# Fitting a minibinder to a helix and strand edge of CMC96_13370

This site asks a binder to cover nonpolar surface while satisfying the charges and backbone groups around it. On the target, the UPF0102 protein CMC96_13370 from Bacteroidota, a helix mixes hydrophobic side chains with lysine, arginine and glutamate, and a neighbouring strand offers backbone hydrogen bonding. All structures and binding effects here are inferred by computation rather than measured.

Target sequence: MAQHNDIGKKGEAIALTFLREKGYHVRETNWIYRKAELDLVAEYENQLVVVEVKTRTSREFESPKEAVTIKKQKHIVRAADAYIQEFDIDMECRFDIVSVLLEANNVEIEHIEDAFYPML

Starting minibinder, 87 residues: QVYIKAPDNNMSSKEQLEEIKKQVSKVEDGGEAEVDLDQLAHFFYGKFGMYGASFDELDEFEFSDSNLRSKKQIEKLISLSDELLNR

Structure prediction before any mutation:
Amino acid sequence: MAQHNDIGKKGEAIALTFLREKGYHVRETNWIYRKAELDLVAEYENQLVVVEVKTRTSREFESPKEAVTIKKQKHIVRAADAYIQEFDIDMECRFDIVSVLLEANNVEIEHIEDAFYPML
Amino acid sequence: QVYIKAPDNNMSSKEQLEEIKKQVSKVEDGGEAEVDLDQLAHFFYGKFGMYGASFDELDEFEFSDSNLRSKKQIEKLISLSDELLNR
Repeated sequence: MAQHNDIGKKGEAIALTFLREKGYHVRETNWIYRKAELDLVAEYENQLVVVEVKTRTSREFESPKEAVTIKKQKHIVRAADAYIQEFDIDMECRFDIVSVLLEANNVEIEHIEDAFYPML
Repeated sequence: QVYIKAPDNNMSSKEQLEEIKKQVSKVEDGGEAEVDLDQLAHFFYGKFGMYGASFDELDEFEFSDSNLRSKKQIEKLISLSDELLNR
């Protein structure tokens, strides 16, 4: 089947390069646990950093934090817990958002550190 | 048949391009290689996007029914990436 222009995949590729250039060590991309996916799992300054990538093509109104619903956050947290157990991670875990705005000749990236916290 | 895979995500961009160049050098002039298309395209999209280049050439590279790409096609993307990194 022909591959179509998948802006989400482009945004994830850009986010990966962005974080790598900031000194993040990339552990996983698109790691799947049951029905959830961790877009990017990295290490930075002795923390495990789980990154959700949001890609958009216009400047319309939704903030990056509001784009990750409480339901999505719960799925991400459960997948991160599974990753931590499977790989015996001995680091604190941080959840970030990287927002990528793809316009015709312009790419804007916003990195929101500690974007949300797991509910206990 | 030469198989070309995406470089390690944790190398510098320059090191990553040198790795791809080494893999491509094993392909005969005028020849083809099987590529890990999803991962290799992903690598190039990251560089082109991060450094502000058009995706037109990459979209053409990715659009195909097979995983075979010519040495020239891959070298074109490498050349464009080198140009971006030298800005």

The binder sets its second helix against the target helix and an early loop against the strand at target His25 and Val26. Each round alters the best design so far, called the reference, and is judged against it.

## Along the target helix

Round 1 makes M50R in the binder's second helix, where methionine rests against target Thr17 and Phe18. The substitution is predicted to impair binding severely. No reliable bound arrangement emerges, probably because arginine brings a charge into a largely nonpolar contact.

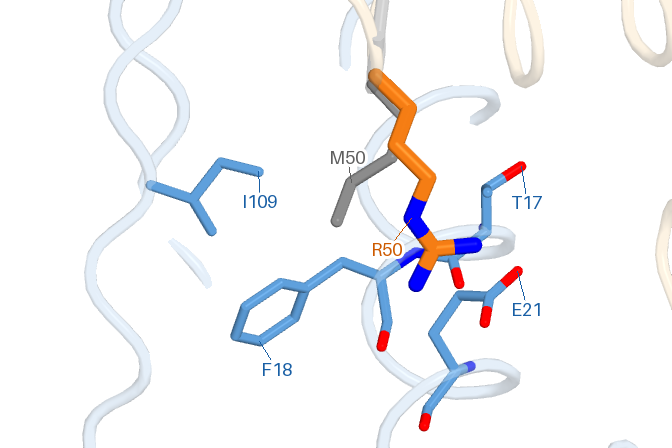
M50R overlaid on the earlier pose, with the old side chain gray, the new one orange, and target Thr17, Phe18, Glu21 and Ile109 blue. Dashes in these pictures mark polar contacts in a single prediction; the text follows the consensus of the predictions, so the two can differ.

Round 2 combines D38S/G46T in the same helix. Binder Asp38 has no steady partner, while Gly46 grazes target Ala13, Ile14 and Thr17. Together they are predicted to diminish binding greatly, leaving the binder's placement uncertain. Threonine may crowd the gap between the helices, though its effect is not isolated.

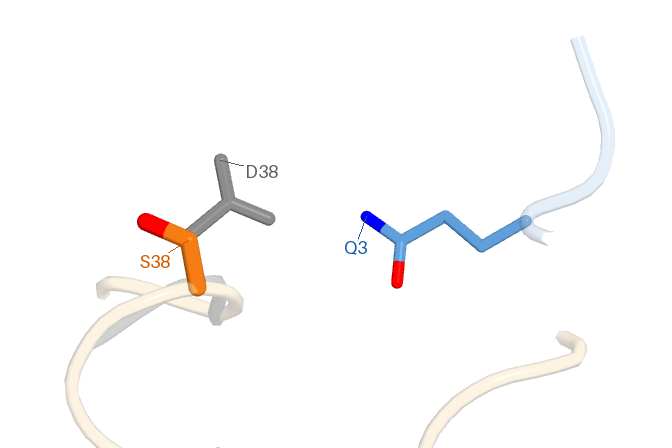
D38S overlaid on the earlier pose, with target Gln3.

## The loop at the strand edge

In round 3, N9I replaces a loop asparagine that lies against target Val26. This is predicted to improve binding, and the variant becomes the reference. Ile9 contacts target Leu16 as well as Val26, and its backbone hydrogen bonds to target Arg20. A hydrocarbon side chain plausibly suits the two aliphatic neighbours better than an amide does. Elsewhere, binder Glu62 meets target His4, and binder Asn10 loses its hydrogen bond to target His25.

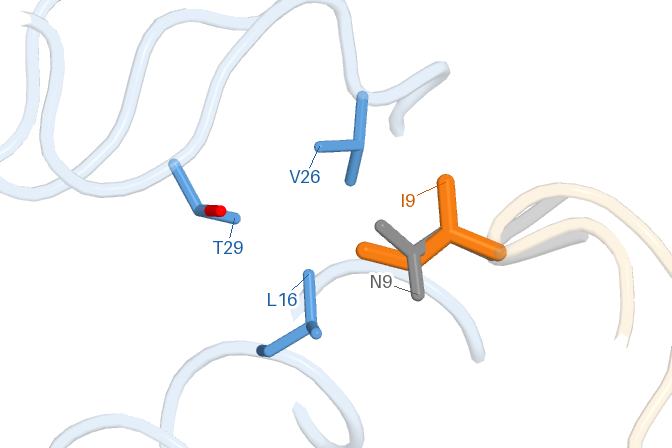
N9I beside target Leu16, Val26 and Thr29.

Round 4 moves next door with N10Y. Binder Asn10 nestles against target Arg20, His25 and Val26, hydrogen bonding to the Val26 backbone and, through its own backbone, to Arg20. Tyrosine is predicted to impair binding sharply. The complex becomes poorly defined, perhaps because a ring cannot reproduce the amide's fit to the strand.

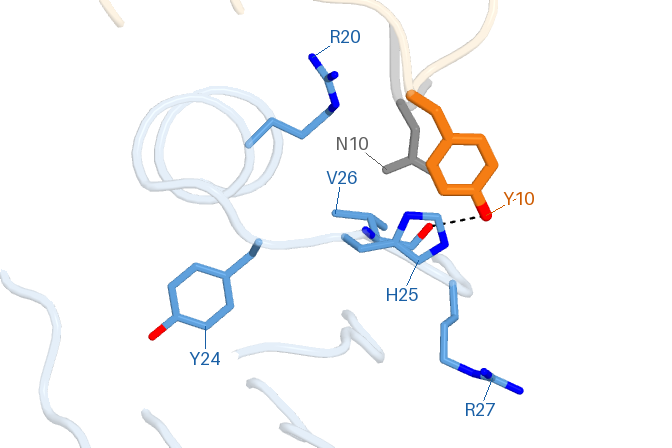
N10Y with target Arg20 and Tyr24 through Arg27.

Round 5 tries N10S on that same strand-bound asparagine. Serine is predicted to diminish binding substantially, with no dependable placement. Although polar, it may be too short to reach the target backbone.

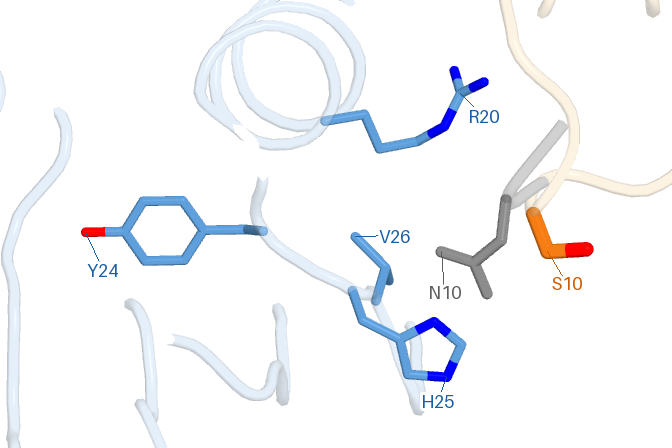
N10S near target Arg20, Tyr24, His25 and Val26.

## Around target Lys10 and Val26

Round 6 introduces Y45D where the binder's second helix lays a tyrosine against target Lys10. The change is predicted to impair binding heavily, and no clear complex forms. An acid might seem a natural partner for lysine, but binder Asp59 already supplies that salt bridge, and the ring probably covers the lysine's hydrocarbon stem.

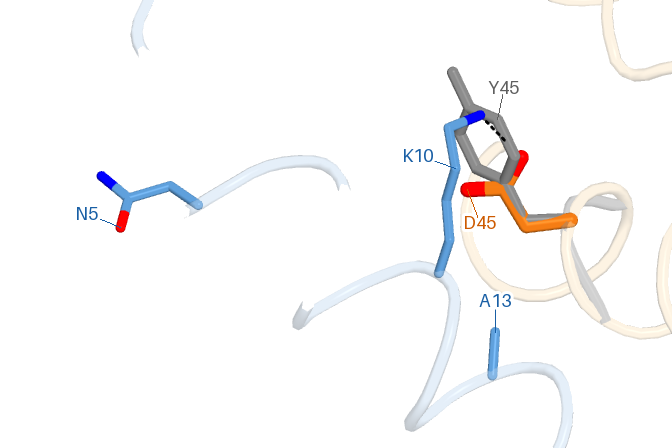
Y45D with target Asn5, Lys10 and Ala13.

With I9E, round 7 replaces the isoleucine spanning target Leu16 and Val26. Glutamate is predicted to diminish binding greatly. The binder has no settled position, consistent with the cost of stripping water from a carboxylate beside aliphatic groups.

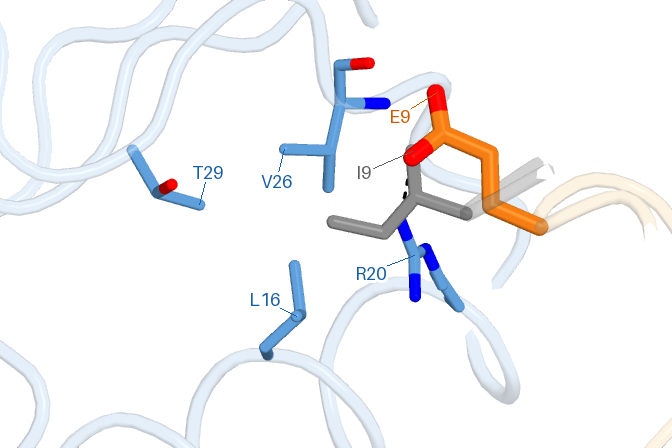
I9E among target Leu16, Arg20, Val26 and Thr29.

Round 8 exchanges that isoleucine, on target Leu16 and Val26, for its isomer through I9L. This is predicted to impair binding, though less drastically than glutamate. Leu9 keeps Val26 and the backbone bond to target Arg20 but loses Leu16, suggesting that the position of the branch matters. Binder Asn10 regains its bond to target His25 and binder His42 contacts Leu16, while binder Glu62 leaves target His4.

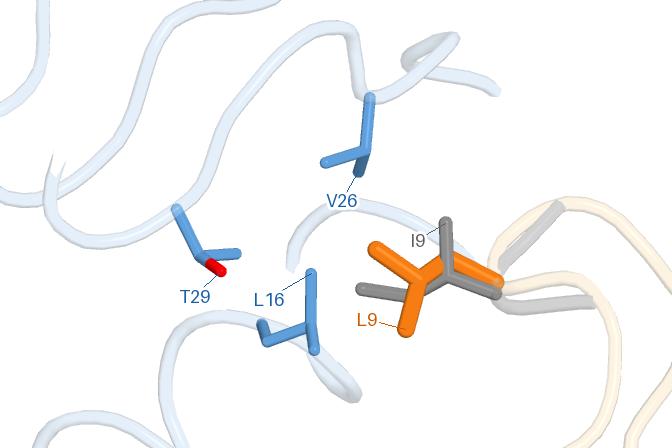
I9L beside target Leu16, Val26 and Thr29.

## The helix contact and its flanks

Round 9 pairs M11D/G46I. Binder Met11 only brushes target Arg20, and Gly46 sits close to target Ala13, Ile14 and Thr17. The pair is predicted to diminish binding severely and gives no trustworthy arrangement. Isoleucine could wedge the helices apart, but the new loop charge may also contribute.

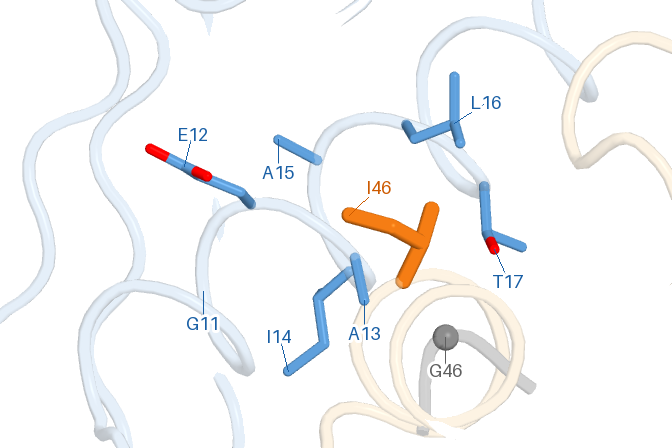
G46I overlaid on the earlier pose, with target Gly11 through Thr17.

Round 10 revisits the tyrosine covering target Lys10, with Y45K. It is predicted to impair binding strongly, leaving the interface unresolved. Like charges may repel, but since aspartate also fares badly, loss of the ring is the simpler common explanation.

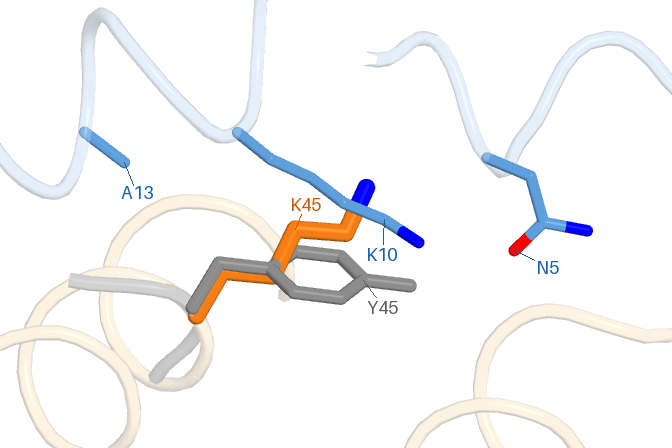
Y45K overlaid on the earlier pose, with target Asn5, Lys10 and Ala13.

In round 11, M11V/F63T alters two binder loops, where Met11 skims target Arg20 and Phe63 leans on target Ala2. The combination is predicted to diminish binding greatly, and no convincing complex results. Branching at position 11 could distort its loop, or the missing ring could remove useful packing; the two effects cannot be separated.

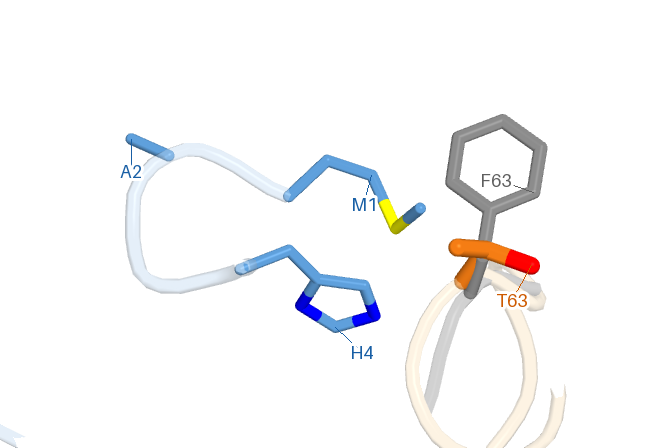
F63T with target Met1, Ala2 and His4.

## The strand edge and the periphery

Round 12 applies N10F to the asparagine bonded to the backbone of target Val26. Phenylalanine is predicted to impair binding severely. The binder's position becomes indeterminate, as might follow from a side chain unable to make that hydrogen bond.

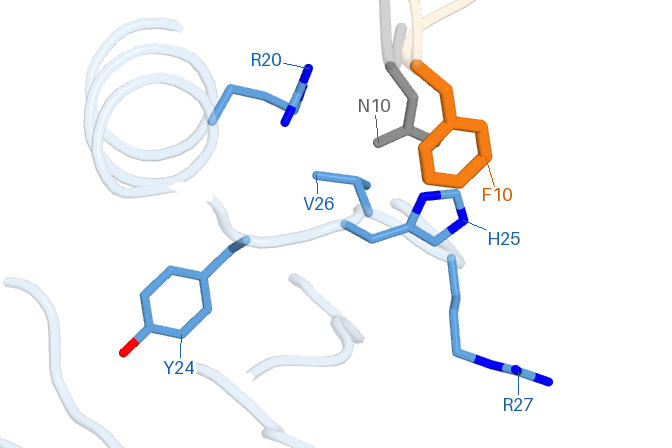
N10F overlaid on the earlier pose, with target Arg20 and Tyr24 through Arg27.

Round 13 places N10W in the same niche by target Arg20, His25 and Val26. This too is predicted to diminish binding sharply, without a credible bound arrangement. Tryptophan, tyrosine and serine can all donate hydrogen bonds, so asparagine's advantage probably lies in its particular reach and geometry.

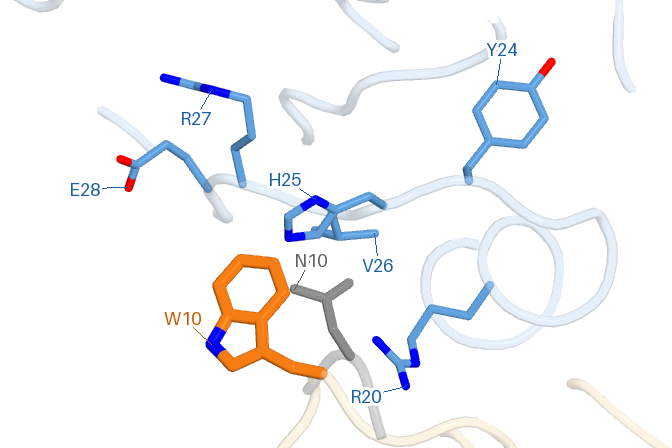
N10W with target Arg20 and Tyr24 through Glu28.

Round 14 makes I9W/H42Y. Binder Ile9 contacts target Leu16 and Val26, and His42, in the second helix, rests on target Ala13. Binding is predicted to stay about the same, so the reference stands. Trp9 keeps the isoleucine's contacts and extends to target Glu28 and Thr29. Tyr42 spreads over target Lys9, Glu12, Ala13 and Leu16, hydrogen bonding to the Glu12 backbone. Lost packing of binder Asn10 on Val26 and binder Glu62 on target His4 may offset this wider footprint.

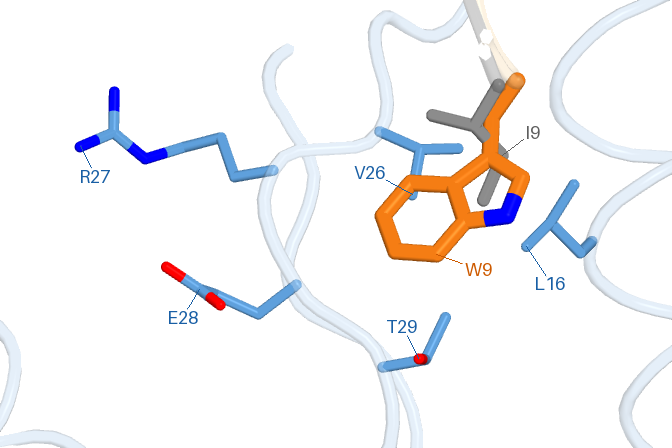
I9W with target Leu16 and Val26 through Thr29.

Round 15 uses E62Q to neutralize a third-helix glutamate lying against target His4. This is predicted to leave binding essentially unchanged, and it is not kept. Gln62 only grazes His4, while binder Lys47 meets target Thr17. The peripheral charge seems to contribute little.

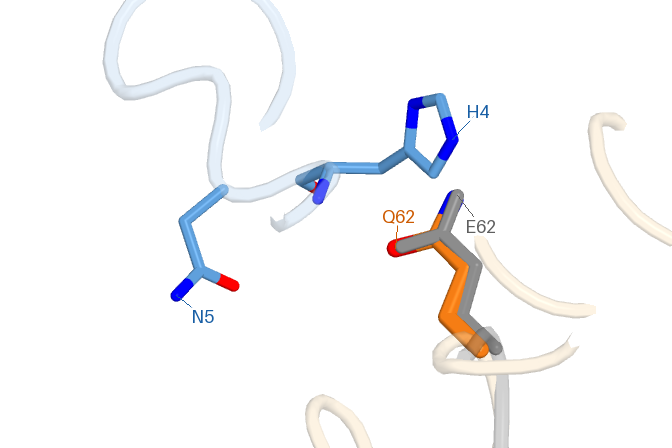
E62Q near target His4 and Asn5.

## Facing target Thr17 and Arg20

In round 16, M50V shortens the side chain resting on target Thr17 and Phe18. Valine is predicted to boost binding and joins Ile9 in the reference. It retains both contacts and adds target Ile14, while binder Lys47 settles on Thr17 and binder Glu62 leaves target His4. A compact nonpolar group may fit here with less flexibility to surrender than methionine.

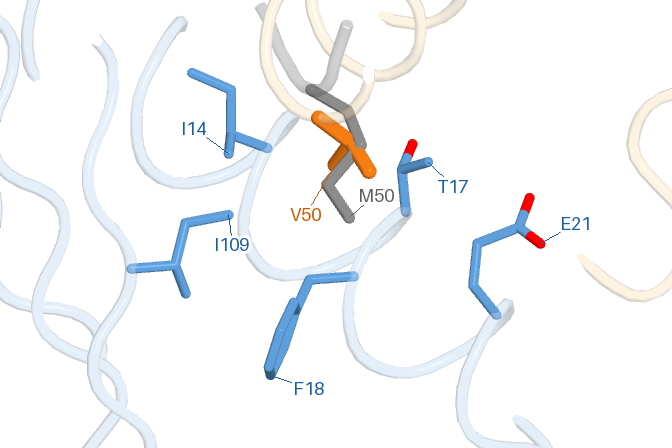
M50V among target Ile14, Thr17, Phe18, Glu21 and Ile109.

Round 17 brings H42T/K47L to the second helix, where His42 contacts target Ala13 and Lys47 contacts target Thr17. The pair is predicted to improve binding, and both substitutions enter the reference. Thr42 keeps Ala13, Leu47 hardly reaches Thr17, and binder Ser13 gains a hydrogen bond to target Arg20. However, binder Asn10 loses its backbone bond to Arg20, Val50 leaves target Ile14, and Tyr51 loses its bond to target Glu21. These contacts do not readily explain the gain, and neither substitution can be credited alone.

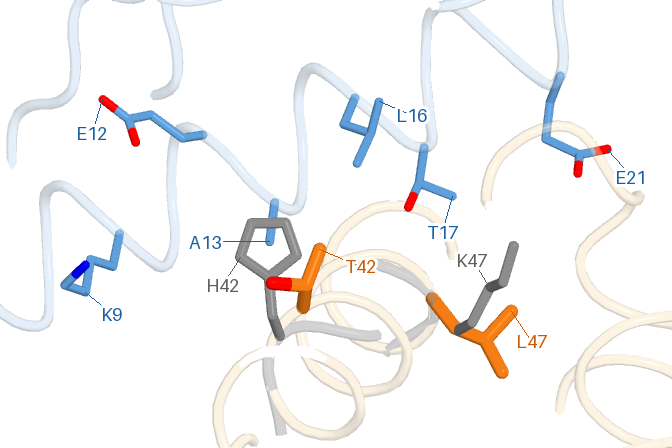
H42T/K47L with target Lys9, Glu12, Ala13, Leu16, Thr17 and Glu21.

Round 18 combines Q16D/G46T. Binder Gln16, in the first helix, lightly meets target Arg20, while Gly46 skims target Ala13, Ile14 and Thr17. The substitutions are predicted to impair binding greatly, leaving no well-defined complex. Crowding at position 46 would fit all three variants that replace this glycine, although each carries a second change.

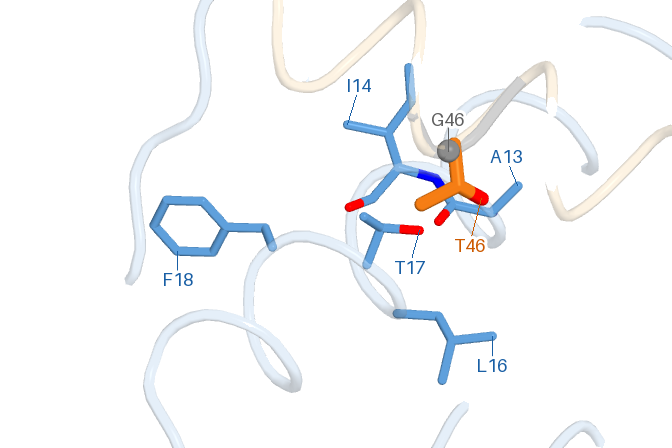
G46T overlaid on the earlier pose, with target Ala13, Ile14, Leu16, Thr17 and Phe18.

## The interface as a whole

The best design is the round 17 reference, carrying N9I/H42T/K47L/M50V. These substitutions are predicted to boost binding greatly over the start, and the interface is modelled with confidence.

Final sequence: QVYIKAPDINMSSKEQLEEIKKQVSKVEDGGEAEVDLDQLATFFYGLFGVYGASFDELDEFEFSDSNLRSKKQIEKLISLSDELLNR

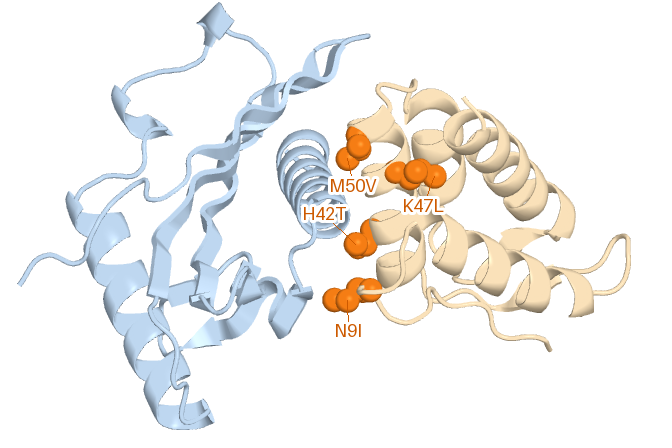
The final complex, with the target pale blue, the binder pale orange and side chains that differ from the start as orange spheres.

At the strand edge, the predictions favor isoleucine at binder position 9, against target Val26, and asparagine at 10, hydrogen bonded to target His25 and the Val26 backbone. The backbones of binder Ile9 and Met11 engage target Arg20, and binder Ser13 bonds to target Arg20 and Glu21.

Along the helix, they favor a compact hydrophobe such as binder Val50 on target Thr17 and Phe18, with Thr42 on target Ala13 and Leu47 adopted as a pair. Target Lys10 is met by the rings of binder Tyr45 and Phe55 and the charge of Asp59, with Phe55 also reaching target Leu102. The predictions argue against replacing binder Asn10, against the charged residues tried at 9, 45 and 50, and, less conclusively, against adding bulk at Gly46.